Target, an SHSP (small heat shock protein) domain-containing protein from Bacillaceae: MPLIPQEPTRPFDTIRREMERFFDPANWSFFQSQVLQTDVYETDTEVVVECAIPGVKKKEDIRIHLDGQQLTIQAVIQRHHTVEHENRRFHREERYYGQFQRTITLPHPVEEEGIKASYRNGILEVRMKKSAPVAKNRIDIDFH

Starting binder, a nanobody: EVQLVESGGGLVQAGGSLRLSCVASGILVSESNLAWYRQPPGNERDWVATIYSDITQYADSVKGRFTVSRDNAKNTLYLQMNSLEPEDTATYYCWDWWEQIWGQGTLVTVSS

Modelled complex:
């Protein structure tokens, strides 16, 4: 058992490698929330989700799915690779990259039509109009 | 409809090699984020390898022995498995991350 680390790594390089090993869908949710940090708020008429996704290169690297009140955000954060940086000597390498997914339960039912999504300054904003709440599963009573 | 169909499994002696195939329809393998998983008998499904963009990643238990690749013209994902061990016995599944769809699996049995 080593008492003193013999090959110390950069602080988050080990975390990044462990996250890369946990692509099992059943074990993703904790690590995904550390990357796809998300605020959810509502107004009188809208539910708004704001998700921080720095470093998305193309719009094809973000997908949004709505299923009832479950909003799923998927993103690919690509590590920048350029030829002019071929001989890089990192002193710190802490940025996350890879494929990330987070599902958020919305606080109110929303209409599936008219959803507006935009990505600006590393923030994905999804605006959804509130719909009337679906009547709960009330059992009809034949009352006499 | 998105479908993933695995093939190439079978019985192989320890130290042998197999190549698994996953033929995709309804998606383009060139634009997909794809992975191989395996489920040993009586155990949970374990991650094996991932390929997306120009990135490949491997579980420590298969690193150096398994290679994931794709052929865009055939719309097919491959897993080349070398130096097979009895512990590699499992049903192998391909999986598309974007669509969250599994294939049906192909059984690999590695005998001593």
């Amino acid at each position: 058992m080593p008492l003193i680390p013999q090959e110390p790594t950069r602080p988050f390089d080990t975390i990044r490698r462990e996250m890369e090993r946990f692509f099992d869908p059943a074990n993703w949710s904790f690590f995904q929330s550390q990357v796809l940090q998300t605020d959810v708020y509502e107004t009188d008429t809208e539910v708004v989700v704001e998700c921080a996704i720095p470093g998305v290169k193309k719009k094809e690297d973000i997908r949004i799915h709505l299923d009832g009140q479950q909003l799923t955000i998927q993103a690919v954060i690509q590590r920048h690779h350029t030829v002019e940086h071929e001989n890089r000597r990192f002193h710190r390498e802490e940025r996350y990259y890879g494929q990330f997914q987070r599902t958020i339960t919305l606080p109110h039912p929303v209409e599936e039509e008219g959803i507006k999504a935009s990505y600006r300054n590393g923030i994905l904003e999804v605006r959804m109009k509130k719909s009337a709440p679906v009547a709960k599963n009330r059992i009809d009573i034949d009352f006499h | 409809e998105v479908q993933l169909v695995e093939s190439g499994g079978g019985l192989v002696q320890a130290g042998g090699s197999l190549r698994l195939s996953c033929v995709a329809s309804g998606i383009l393998v060139s634009e997909s984020n794809l992975a191989w998983y395996r489920q040993p008998p009586g155990n949970e499904r374990d991650w094996v390898a991932t390929i997306y963009s120009d990135i490949t990643q491997y579980a420590d238990s298969v690193k150096g022995r398994f290679t994931v690749s794709r052929d865009n013209a055939k719309n097919t994902l491959y897993l080349q498995m070398n130096s097979l061990e009895p512990e590699d016995t499992a049903t192998y599944y391909c999986w598309d991350w974007w669509e969250q769809i599994w294939g049906q699996g192909t059984l690999v049995t590695v005998s001593s």

The site centered on target strands bearing Arg63, Gln74 to Val76, and Gln99 to Gln101. The binder's CDR3 lay against them through Trp97 and Trp98, with Asn33 of CDR1 and Tyr52 of CDR2 alongside. Numbering runs sequentially along each chain, without an antibody scheme. None of these binders was made or tested; all structures and binding effects were computed.

## Step 1: W95I

With W95I in CDR3, predicted affinity held. Neither tryptophan nor isoleucine made steady contact with the target. The pose shifted, exchanging some packing on target Gln99 and Ala75 for CDR2 contacts with Asp61 and Gln78. The starting design remained the baseline.

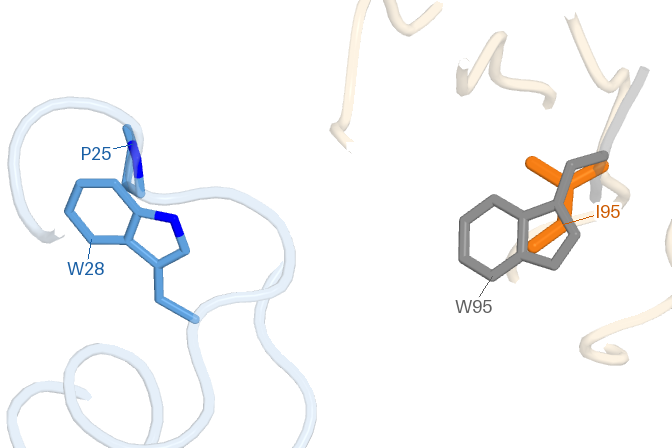
W95I near target Pro25 and Trp28, with the old side chain gray, the new one orange and target residues blue. Here and below, any dashes link polar atoms that lie close in one sampled model; the text counts only contacts that most of the models share.

## Step 2: S53G/W97F

The S53G/W97F variant was predicted to bind about as well as the baseline. Glycine gave up only a glancing CDR2 contact with target Gln78. Phe97 kept the backbone hydrogen bond to Gln74 and most of tryptophan's packing, trading Ala75 for Gln101, which suggested that a smaller ring could serve. The pose moved, and binder Glu99 lost its salt bridge to Arg63. Neither mutation was kept.

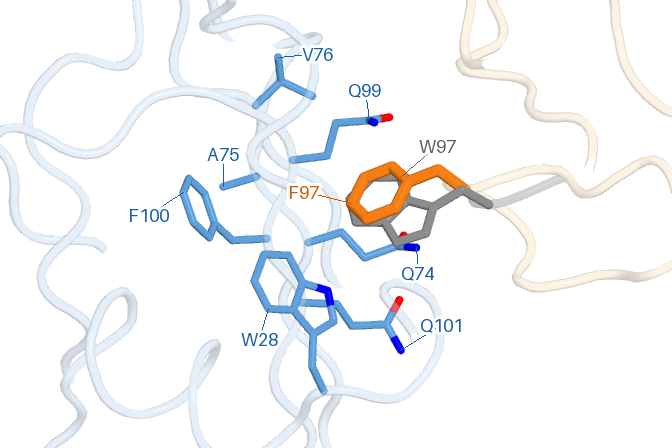
W97F with target Gln74, Ala75, Val76, Gln99, Phe100 and Gln101.

## Step 3: W97Q/Q100S

The computed effect of W97Q/Q100S on binding was negative. The variant could not be placed reliably and was dropped. Binder Trp97 had covered target Gln74, Ala75, Gln99 and Phe100, while binder Gln100 had hydrogen-bonded to Gln101. Losing the ring, shortening the polar side chain, or both could have been responsible.

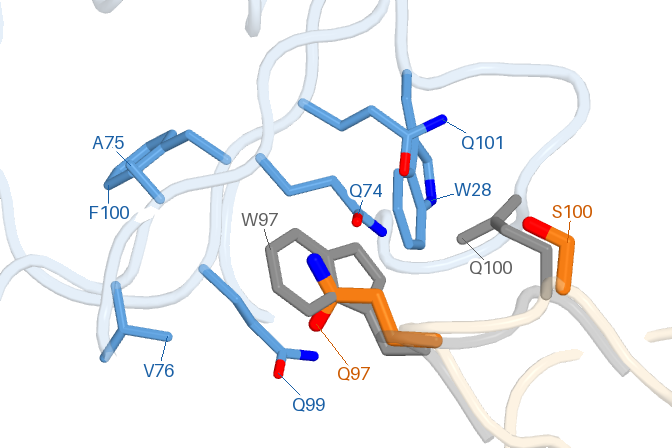
W97Q/Q100S laid onto the earlier design's pose, near target Gln74, Gln99, Phe100 and Gln101.

## Step 4: I55T/W97V

As a result of I55T/W97V, predicted affinity fell. Again no dependable pose emerged, and the baseline stood. Ile55 in CDR2 had made no steady target contact, so suspicion fell on replacing the broad Trp97 ring with a short, branched valine, though the pair did not isolate it.

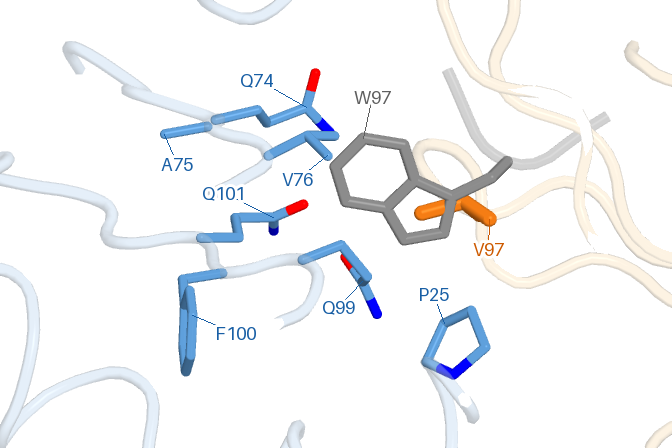
W97V with target Gln74, Ala75, Val76, Gln99, Phe100 and Gln101.

## Step 5: N33F

The N33F variant was predicted to bind better and became the baseline. Asn33 had hydrogen-bonded to and rested against target Gln99. Phenylalanine gave up the bond but spanned both Gln99 and Val76, and covering that nonpolar valine plausibly outweighed the loss. In the shifted pose, binder Glu31 formed a backbone hydrogen bond to Arg63 and Tyr52 bonded to Asp61, while Tyr52 left Gln99 and Trp97 left Ala75.

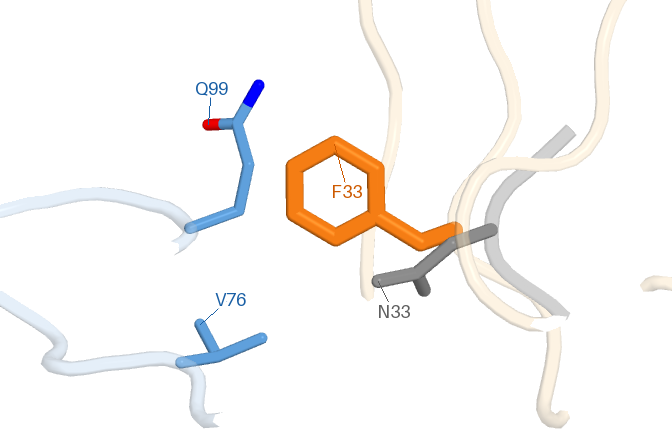
N33F with target Val76 and Gln99.

## Step 6: I55V

The computed effect of I55V on binding was flat, and it was not kept. Ile55 had by now come to lie against target Gln78, which the shorter valine only grazed. The pose adjusted and binder Tyr52 settled against Asp61. Packing at position 55 appeared to matter little.

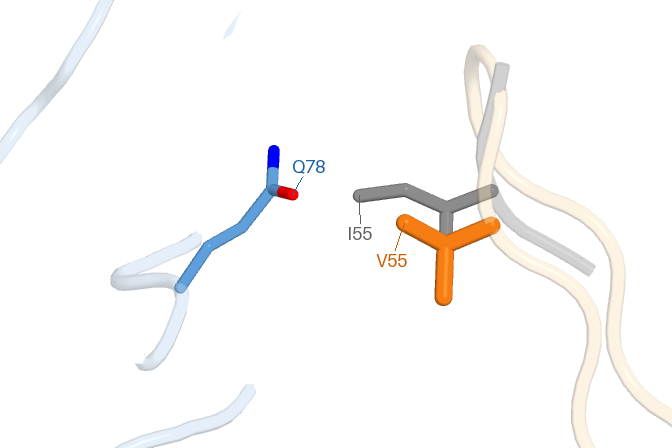
I55V with target Gln78.

## Step 7: W98S

With W98S, predicted affinity dropped sharply. Binder Trp98 had stretched across target Asp61, Arg63, Gln74 and Val76, with a backbone hydrogen bond to Gln74. An indole offers a wide face to both nonpolar groups and long polar side chains, and serine presumably could not replace it. The variant had no reliable pose and was discarded.

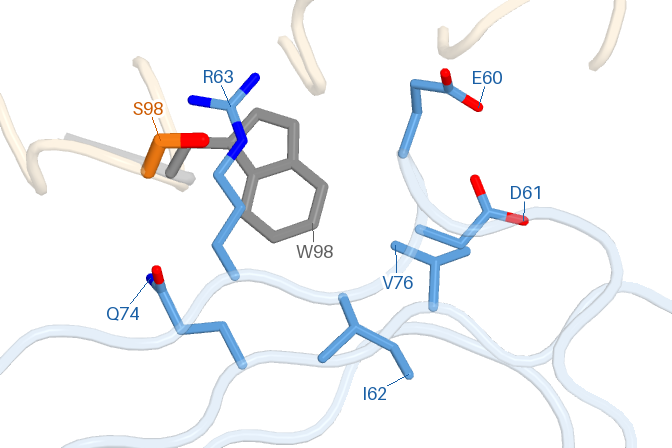
W98S laid onto the earlier design's pose, near target Asp61, Arg63, Gln74 and Val76.

## Step 8: I55D/W97F

The I55D/W97F variant was predicted to bind better, and both mutations joined the baseline. Asp55 only brushed target Gln78, where isoleucine had packed. Phe97 retained the backbone bond to Gln74 and the packing on Gln74 and Gln99 to Gln101, while exchanging Phe23 for Val76. As the pose shifted, binder Tyr52 gained packing on Asp61 and Gln78. Neither mutation could be credited alone, particularly since W97F had been part of a neutral pair in step 2.

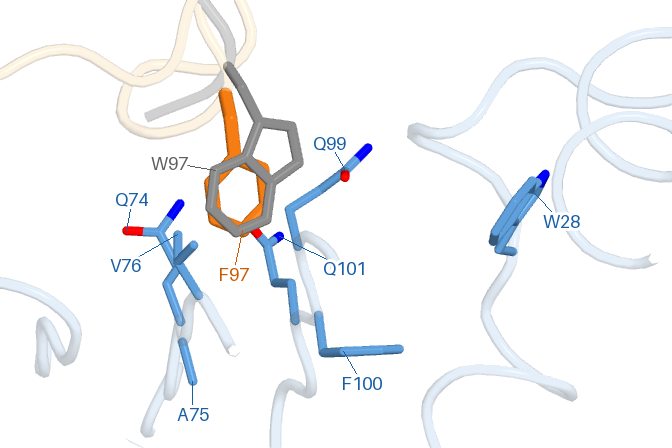
W97F with target Gln74, Val76, Gln99, Phe100 and Gln101.

## Step 9: Q57Y

The computed effect of Q57Y on binding was strongly positive, and it was carried forward. Gln57 in CDR2 had made no steady contact, whereas tyrosine lay against target Phe23, Arg79 and Tyr97. Its ring was a natural partner for two aromatics and an arginine.

The framework also engaged in the new pose. Binder Tyr37 hydrogen-bonded to the Phe23 backbone and met Trp28, and Trp47 closed against Phe23, although Tyr52 left Gln78. The gain probably reflected this wider interface as well as the new ring.

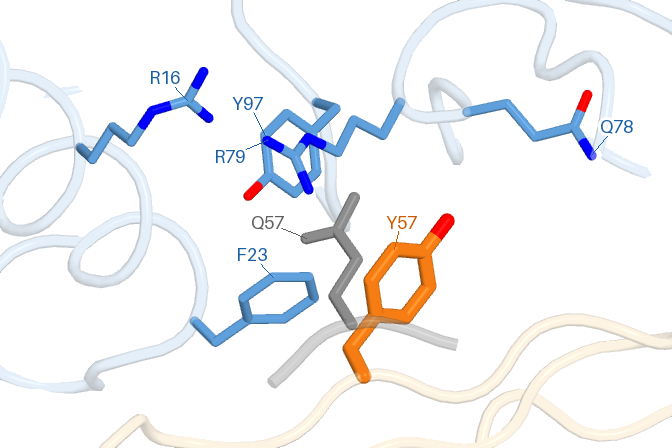
Q57Y with target Phe23, Arg79 and Tyr97.

## Step 10: F97V

As a result of F97V, predicted affinity fell steeply, and the baseline was unchanged. Binder Phe97 had covered target Gln74, Val76 and Gln99 to Gln101; with valine, the binding position became uncertain. This single mutation supported the suspicion from step 4. Nonpolar character alone seemed insufficient, since only tryptophan and phenylalanine had sustained a pose here.

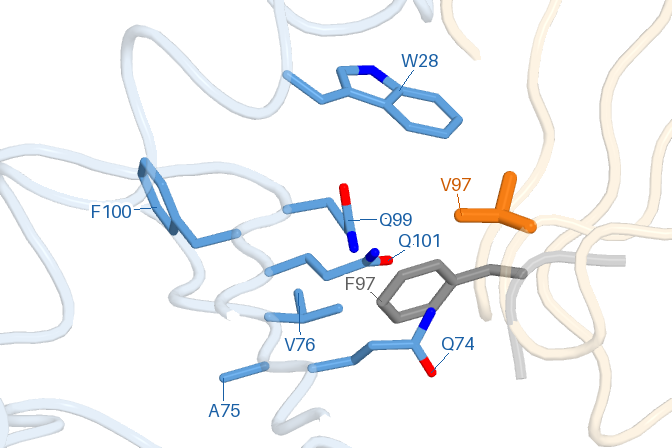
F97V with target Gln74, Val76, Gln99, Phe100 and Gln101.

## Step 11: F33N/D55L

The F33N/D55L variant was predicted to bind worse and was set aside. Asn33 recovered its hydrogen bond to target Gln99 but lost the packing on Val76 and Gln99. Leu55 leaned on Gln78 in place of the hydrogen bond that Asp55 made in this baseline, and binder Trp95 lost its contact with Gln99. The decline agreed with step 5, but either mutation could have contributed.

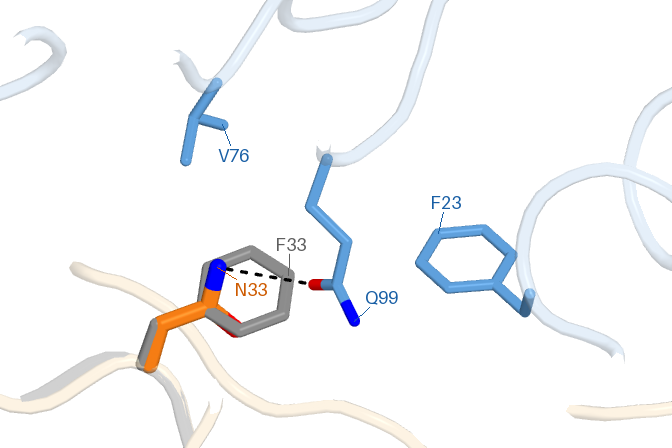
F33N with target Phe23, Val76 and Gln99.

## Step 12: Y52F

The computed effect of Y52F on binding was negative, so tyrosine stayed. The ring still rested on target Asp61 and Val76, but the hydrogen bonds to Asp61 and the Glu60 backbone disappeared, as did binder Asp55's bond to Gln78. Because only a hydroxyl had been removed, that group appeared to secure CDR2 at this acidic edge.

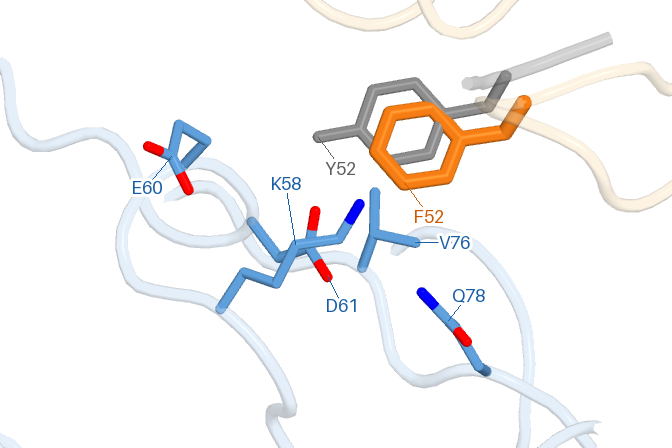
Y52F with target Glu60, Asp61, Val76 and Gln78.

## Step 13: D54E

With D54E in CDR2, predicted affinity was essentially unchanged. Neither acid touched the target steadily, so the extra methylene apparently had nothing to engage. The baseline kept Asp54.

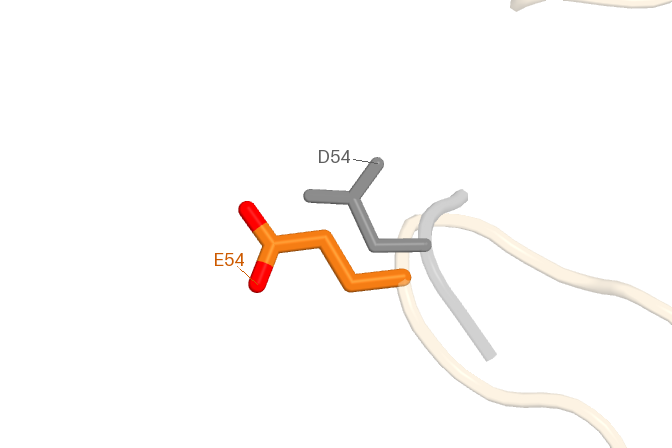
D54E, with no target residue close enough to be drawn.

## Step 14: F33V/Y57Q

The F33V/Y57Q variant was predicted to bind far worse and was not adopted. Val33 reached target Gln99 but no longer Val76, and Gln57 lost all of tyrosine's packing on Phe23, Arg79 and Tyr97. The pose shifted, returning binder Tyr52 to Gln78 and detaching Tyr37 from Phe23, Pro25 and Trp28. This largely reversed step 9, though the share due to Val33 remained unknown.

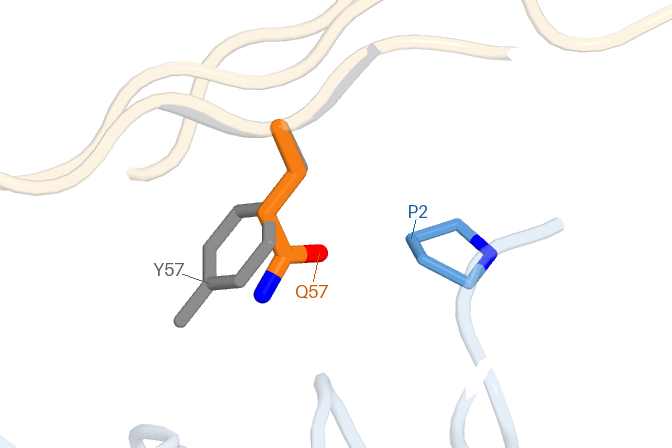
Y57Q, with the old binder laid onto the new pose and target Pro2 drawn.

## Step 15: Y52T

The computed effect of Y52T on binding was strongly negative, and the baseline stood. Threonine hydrogen-bonded to target Gln78 but lost both the bonds to Glu60 and Asp61 and the packing on Asp61 and Val76. Binder Asp54 replaced Asp55 at Gln78, and Phe33 gained Phe23, without making up the deficit. Together with the smaller decline from Y52F, this suggested that both ring and hydroxyl mattered.

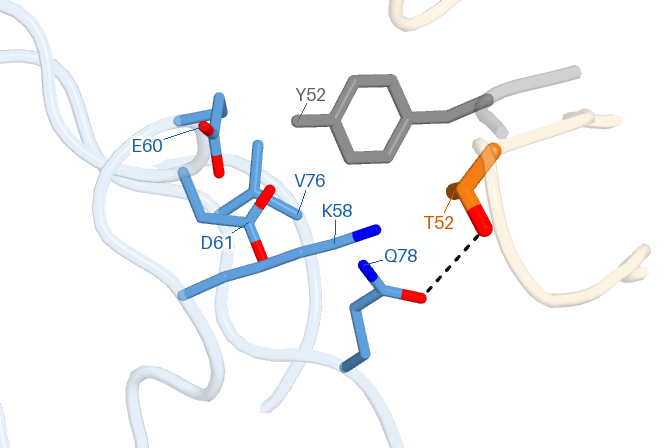
Y52T with target Glu60, Asp61, Val76 and Gln78.

## The final design and the target's preferences

The best design carried N33F/I55D/Q57Y/W97F. It had a confidently modelled interface and was predicted to bind far better than the start.

Final sequence: EVQLVESGGGLVQAGGSLRLSCVASGILVSESFLAWYRQPPGNERDWVATIYSDDTYYADSVKGRFTVSRDNAKNTLYLQMNSLEPEDTATYYCWDFWEQIWGQGTLVTVSS

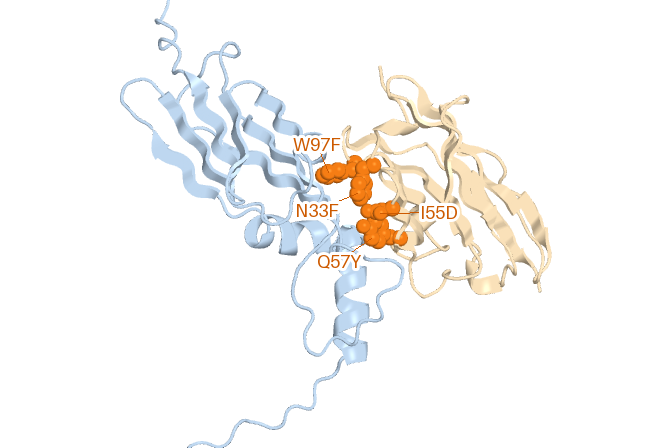
The final complex, with the target pale blue, the binder pale orange and side chains that differ from the start as orange spheres.

The predictions favored aromatic side chains across the target's strands: binder Phe33 over Val76 and Gln99, phenylalanine or tryptophan at 97 over Gln74 and Gln99 to Gln101, and Trp98 over Asp61, Arg63, Gln74 and Val76. Position 52 called for tyrosine, whose hydroxyl could reach Glu60 and Asp61. Tyr57 gave the largest predicted gain, engaging target Phe23, Arg79 and Tyr97 while framework Tyr37 and Trp47 also gathered around Phe23.

Binder positions 53 to 55 looked more tolerant, although Asp55 ended with a hydrogen bond to Gln78. Binder Asp46 and Asp60 sat near like charges on target Asp24 and Glu20, and neither was varied. The changes to avoid, according to the predictions, were removing the Tyr52 hydroxyl and replacing the rings at 33, 52, 57, 97 or 98 with smaller, nonaromatic side chains, even ones that offered a new hydrogen bond.